# Fitting a helical minibinder to a small secreted protein

The surface this binder covers runs from a helix near the start of the target chain, across some strands, and onto the neighbouring loops. The target is a small secreted protein, or possibly one domain of it, from the fungal family Nectriaceae. The binder has 83 residues and meets it with two helices.

Target sequence: MQSNILALFATMVAMTNAVSIHVCTGKEFSEECTDVVFAVTDCGVLPFNDGISSFKLNGYTCSFYTDKECGGQTATFYADERNLREGTWNDQFTTVKCA

Starting binder: QLAQLSEEQQRLFYALFEAATPELRKARDRLIRAIERQARKGGGKGGKKQKKKIRDALQETTENFQRLEQEIAQRIIQALLAA

Predicted starting complex, target first:
């Protein structure tokens, strides 16, 4: 009885709306990398001061924004991006929202 | 609300909260360090706009993690009240 209650609580904690994506300053997930963690309802803050060139979305769909607080121009990605340097969005993203 | 829980449930709440949050706090700390490292990588060459941008990013990161921790706490409390 009590063990089932603990298992339910652990499962419910695991069901939080936390998003984790992996972002890197170099192409192909190279150079400096970190994980960015935020709630799915929040506007996540990207590190590296607009210097991101690749990212792994870990199964989420994410919209990246050029300004703070998910403002400015946006682009939506449905899969990992290996090289932003081949397009016009390289080093421009400041914030992100995922679902 | 935590106050609506029995004393036994409050002890369980703290155990569950402490089990759920350490990896999240480590992720917060790594993100804060990455933001701070980018500021130092600029060698102090950034002006007022760059310094404000870094300060805003650190503040927003802190606020985001506070909200995430509050959500986790609320989910644990709701689960205990439903039990």

Nothing here has been assayed: the structures and all effects on binding are a model's predictions. Each design makes one or more swaps in the reference, the best binder so far, which at first is the starting sequence.

## The edge and middle of the contact

Does R37N leave the target bound more firmly than the reference does? No, the prediction is less firmly. Binder R37, on the first helix, forms a salt bridge with target E32. Asparagine is shorter and uncharged, and the model finds no convincing placement for this design, which suggests that the charge pair matters.

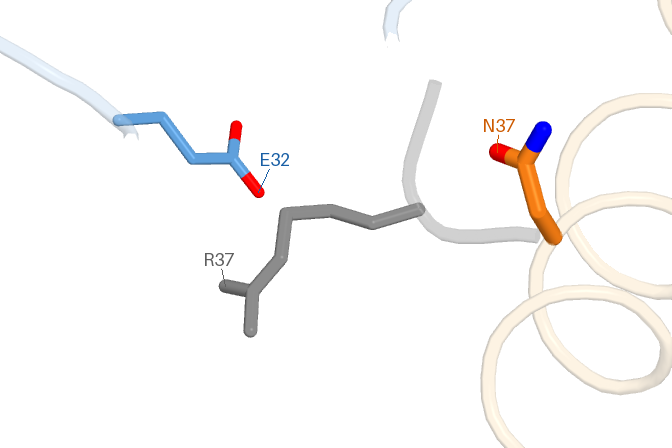
R37N is overlaid on the reference pose beside target E32, with the old side chain gray, the new one orange and target residues blue. Dashes in these pictures mark polar contacts in a single prediction; only those that persist from model to model count as bonds in the text.

Is it true that with L16R+L31A+A57Q the binder no longer holds the target as well? True, it is expected to bind less well. Binder L31 rests on target V36 and P47, while binder L16 and A57 only graze target F9 and V45. Shrinking L31 and putting polar groups beside greasy ones could each hurt, but the new complex is too uncertain to tell.

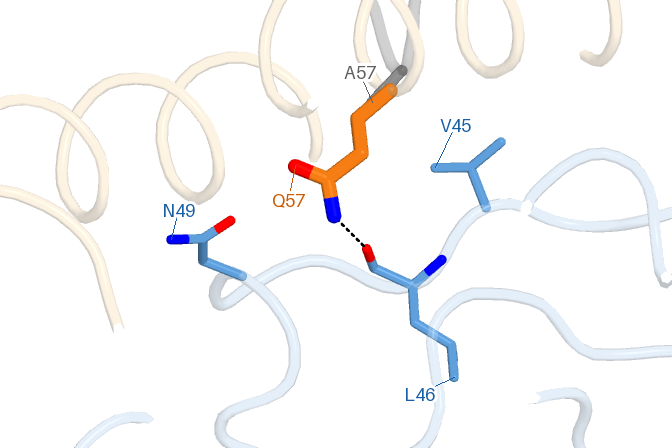
A57Q is shown with target V45, L46 and N49.

Does D56S+A57F+L68N increase binding, decrease it or leave it unchanged? Predicted binding decreases. These second-helix swaps remove binder D56's salt bridge to target K68, place a bulky ring near target V45, and replace the leucine lying against target A18 and A39 with a polar residue. No dependable pose emerges, and the blame cannot be divided.

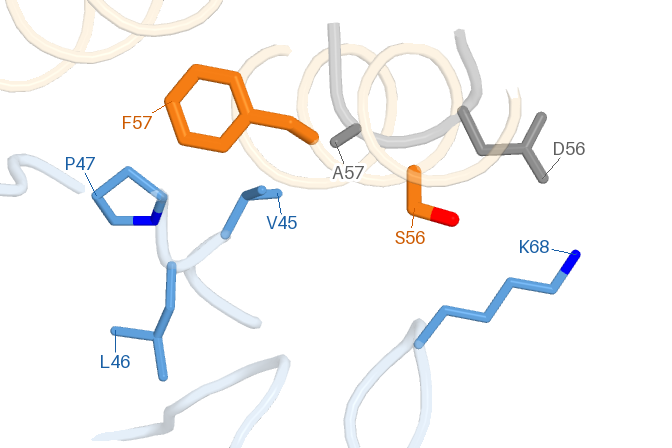
A57F and D56S are overlaid on the reference pose with target V45, L46, P47 and K68.

## The far end of the second helix

Is the I76P design going to bind worse? Yes, worse, the model predicts. Binder I76 has no lasting contact with the target, yet the swap leaves the binder without a clear docking position. Proline lacks the backbone hydrogen that a helix needs, so the likely cause is a distorted second helix.

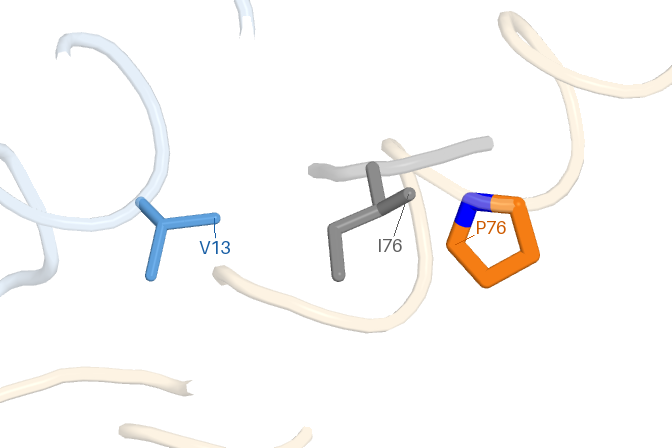
I76P is overlaid on the reference pose near target V13.

Does binding get worse or better with E71L+I76V? Better, by the prediction, and this design becomes the reference. Binder position 71 gives up a hydrogen bond to target N17, and its leucine just brushes target A39. Binder V76 makes no regular contact. Elsewhere, binder R75 now lies against target V13 and hydrogen-bonds to N17, while binder K53 bonds to target N49. The gain may come from this resettling, and neither swap can claim it alone.

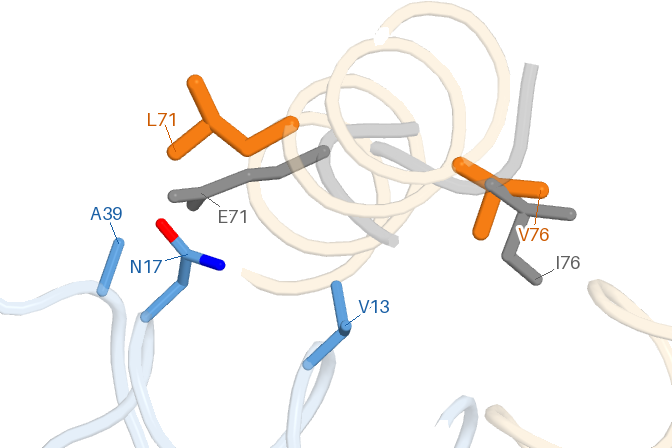
E71L and I76V are shown with target V13, N17 and A39.

## The first helix near target E32 and F48

Does R37D+A57L+R67Y give a firmer hold than the reference? No, the computed hold is far weaker. Binder R37 and R67 form salt bridges with target E32 and D42. Both positive charges go, and aspartate would face E32 with a like charge, a plausible reason why no reliable complex appears. The effect of leucine near target V45 cannot be separated out.

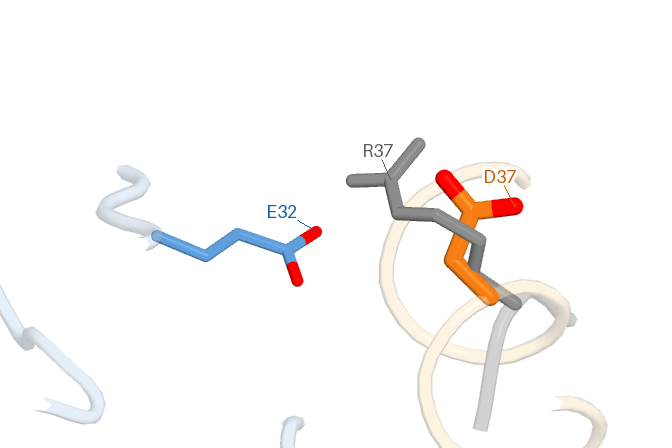
R37D is overlaid on the reference pose beside target E32.

Is it true that R30S+R37H weakens binding? True, according to the model, which cannot place this design with confidence. Binder R30 only skims target T34, whereas binder R37 both leans on target E32 and pairs with its charge. Histidine is shorter and mostly neutral. Like asparagine and aspartate, it appears to be a poor substitute, though only asparagine is tested alone.

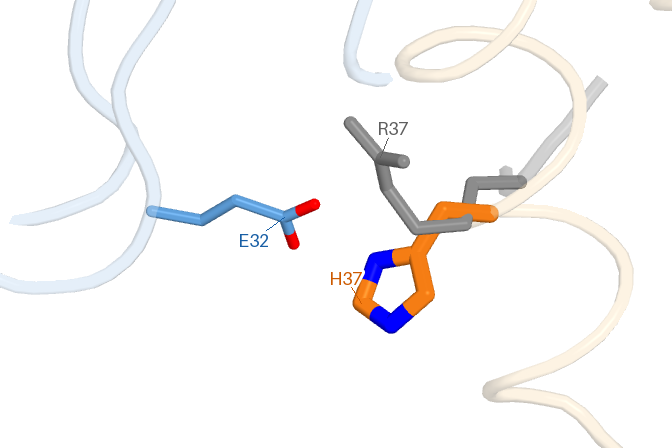
R37H is shown beside target E32.

Is binding increased, decreased or unchanged by Q38Y? It is predicted to decrease sharply. Binder Q38 nestles against target F48 and N49 and hydrogen-bonds to their backbone. A rigid tyrosine ring probably cannot reproduce those bonds in this setting, and the design has no trustworthy pose.

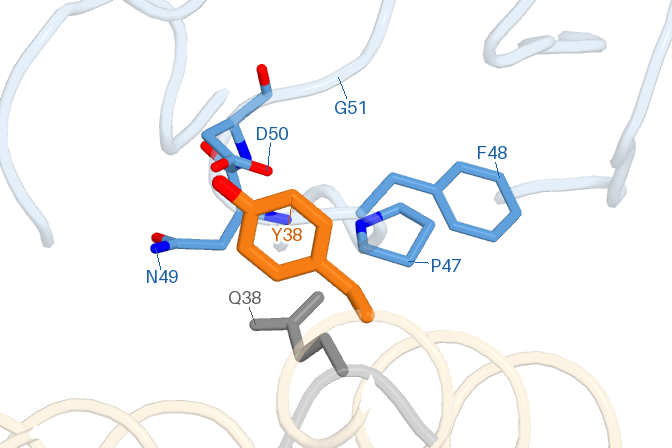
Q38Y is overlaid on the reference pose with target P47, F48, N49, D50 and G51.

Will L31Q+Q38Y+A57M bind worse? No, it is predicted to bind better, and all three swaps carry forward. Binder Q31 keeps leucine's contact with target V36, loses the one with P47, and adds a hydrogen bond to the backbone of V37. Binder M57 spreads over target V45, P47 and N49, where alanine hardly reached V45. Binder Y38 now lies against target T25 and F48.

The same tyrosine fares badly alone, so its effect depends on its companions. Perhaps the new backbone bond and the flexible methionine hold the helices where the ring can fit.

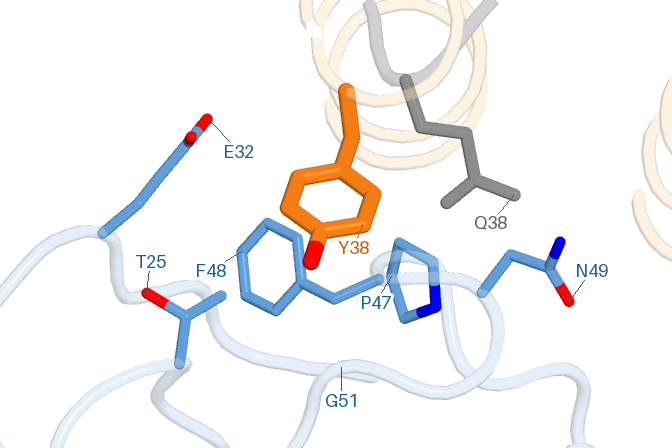
Q38Y is shown with target T25, E32, P47, F48, N49 and G51.

## The central strand and its surroundings

Does N64Q make binding worse or better? Better, the model says, so it joins the reference. Binder N64, on the second helix, hydrogen-bonds to the backbone of target C43. Glutamine, one carbon longer, bonds instead to the backbone of target V37 and V45 and fits against F38 and G44. Binder L68 also gains contact with target F38. The extra reach seems to seat the helix better, even though binder D56 loses its salt bridge to target K68.

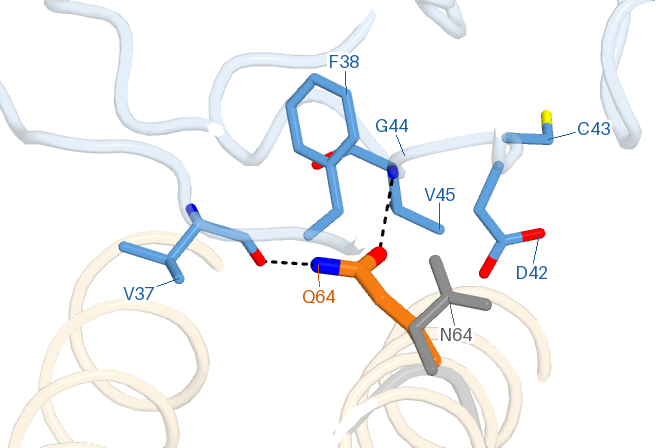
N64Q is shown with target V37, F38, D42, C43, G44 and V45.

Is the target held more firmly with L71N? No, less firmly in the model. Binder L71 by now sits against target N17, while asparagine only brushes N17 and A39. Farther off, the bond from binder Q31 to target V37 disappears, as does the salt bridge from binder K53 to target D50. Leucine's nonpolar bulk apparently serves better here than a small amide, despite the polar neighbour.

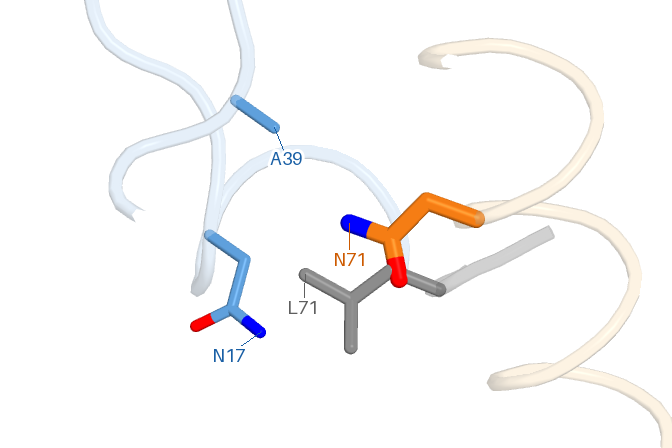
L71N is shown with target N17 and A39.

Is it true that the binder does less well with L16A+I35L+R67Y? True, predicted binding is much weaker. Binder L16 covers target L6 and F9, but alanine merely grazes A10. Leucine at binder position 35 contacts target F48 in place of P47. Tyrosine at binder position 67 reduces the salt bridge with target D42 to a hydrogen bond. Binder Q31 again loses its backbone bond, and any of these changes could contribute.

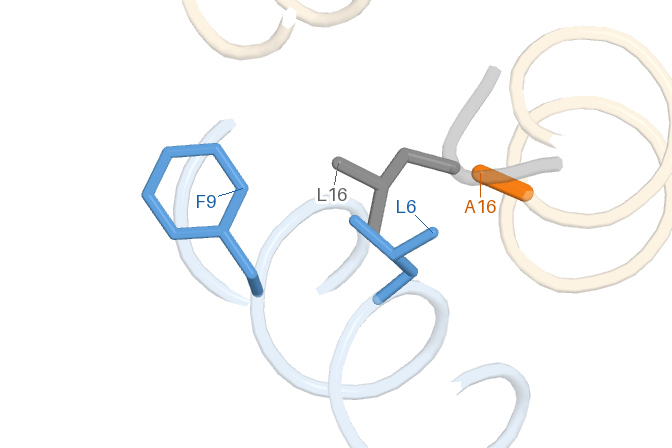
L16A is shown with target L6 and F9.

Does A19I+Q64V+E69D raise binding, lower it or leave it unchanged? The prediction is about unchanged, and the reference stays. Binder V64 still touches target F38 but cannot make glutamine's hydrogen bonds. Binder I19 fills in against target L6, A7 and A10, while binder position 69 has no steady partner before or after. The added packing may offset the lost bonds, so Q64 is not indispensable in every setting.

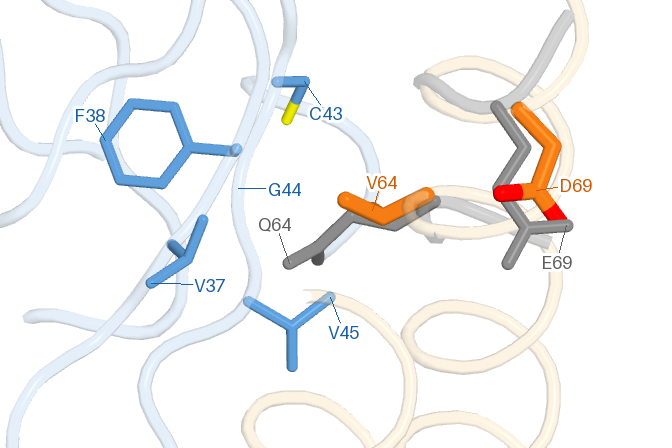
Q64V and E69D are shown with target V37, F38, C43, G44 and V45.

Is Y38R+Q64N going to bind worse? Yes, far worse by the calculation. Binder R38 keeps contact with target F48 but not with T25. Binder N64 returns to the backbone of target C43, and binder L68 comes away from target F38. Binder D56 regains its salt bridge with target K68, which evidently does not make up for the rest.

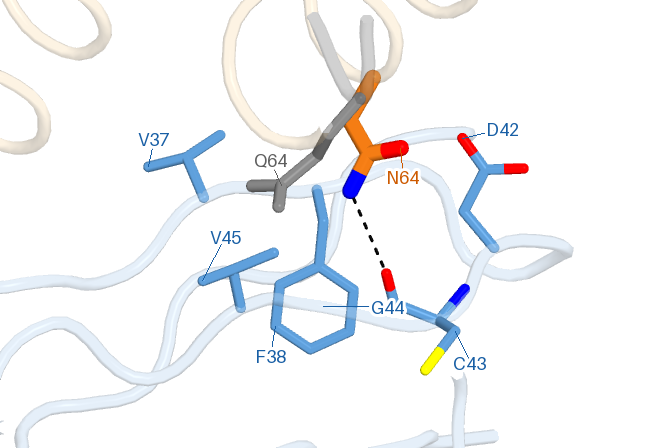
Q64N is shown with target V37, F38, D42, C43, G44 and V45.

Does binding worsen or improve with Y38H+Q50K+Q64N? It is predicted to worsen. Binder H38 rests on target F48 and N49 but misses T25, and binder N64 again bonds to target C43. Binder position 50 stays clear of the target either way. The drop is smaller than with Y38R+Q64N, perhaps because a ring stands in for tyrosine better than arginine does, although Q50K clouds the comparison.

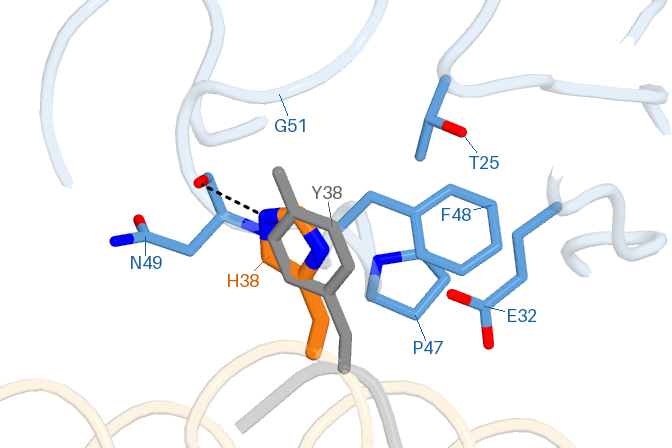
Y38H is shown with target T25, E32, P47, F48, N49 and G51.

## The helix faces near target V37 and V45

Does Q31R+G46A+E60A leave the target more firmly bound? No, the expected hold is far weaker. Binder Q31 touches target V36 and bonds to the backbone of V37, a spot that may be too tight for a long, charged arginine. Binder G46 makes no steady contact, but alanine could restrict the loop between the helices. E60A removes a negative charge close to target E69. With no credible pose, the cause stays open.

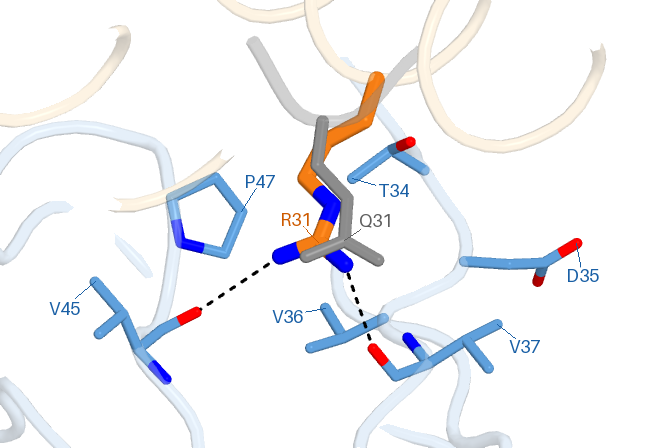
Q31R is shown with target T34, D35, V36, V37, V45 and P47.

Is it true that A19I+A20V+E60A loosens the binder's hold? False, it is predicted to bind better, and it becomes the reference. Binder A60 lightly touches target V45, and the like-charge encounter with target E69 is gone. Binder I19 and V20 make no consistent target contact, where the alanines grazed the target's helix, so contacts do not explain their part. Relief of repulsion is a reasonable guess, but E60A is never tested alone. Its presence here does point toward Q31R or G46A as the trouble in the previous design.

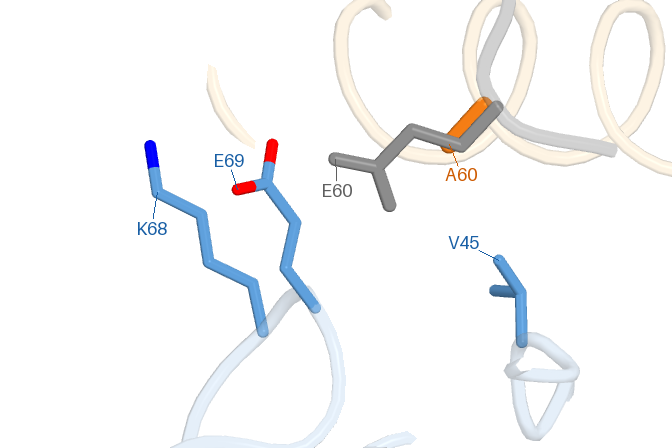
E60A is shown with target V45, K68 and E69.

## The whole interface

This last design is the best overall. It carries A19I+A20V+L31Q+Q38Y+A57M+E60A+N64Q+E71L+I76V, has a confidently modelled interface, and is predicted to bind far better than the starting binder.

Final binder: QLAQLSEEQQRLFYALFEIVTPELRKARDRQIRAIERYARKGGGKGGKKQKKKIRDMLQATTEQFQRLEQLIAQRVIQALLAA

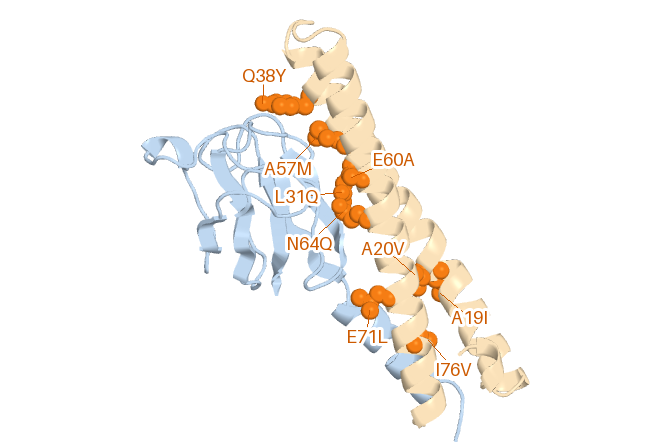
The final complex is shown with the target pale blue, the binder pale orange and the side chains that differ from the start as orange spheres.

At the centre, the predictions favor neutral amides that reach the target's backbone: binder Q31 to target V37, and binder Q64 to target V37 and V45. Around them they favor nonpolar cover, with binder I35 on target P47, M57 across target V45 and P47, and L68 on target A18, F38 and A39. Binder L16 and L71 extend that cover to the target's helix. Tyrosine at binder position 38 suits target T25 and F48, but only in designs that also carry Q31 and M57.

At the edges, the favored designs keep positive side chains opposite the target's acids: binder R37 and K41 at target E32, binder K53 at target D50, and binder R67 at target D42. The predictions argue against losing the arginines, shortening binder Q64 to asparagine, putting a small polar residue at binder position 71, or placing proline in the second helix. More tentatively, they favor keeping negative charge away from target E69.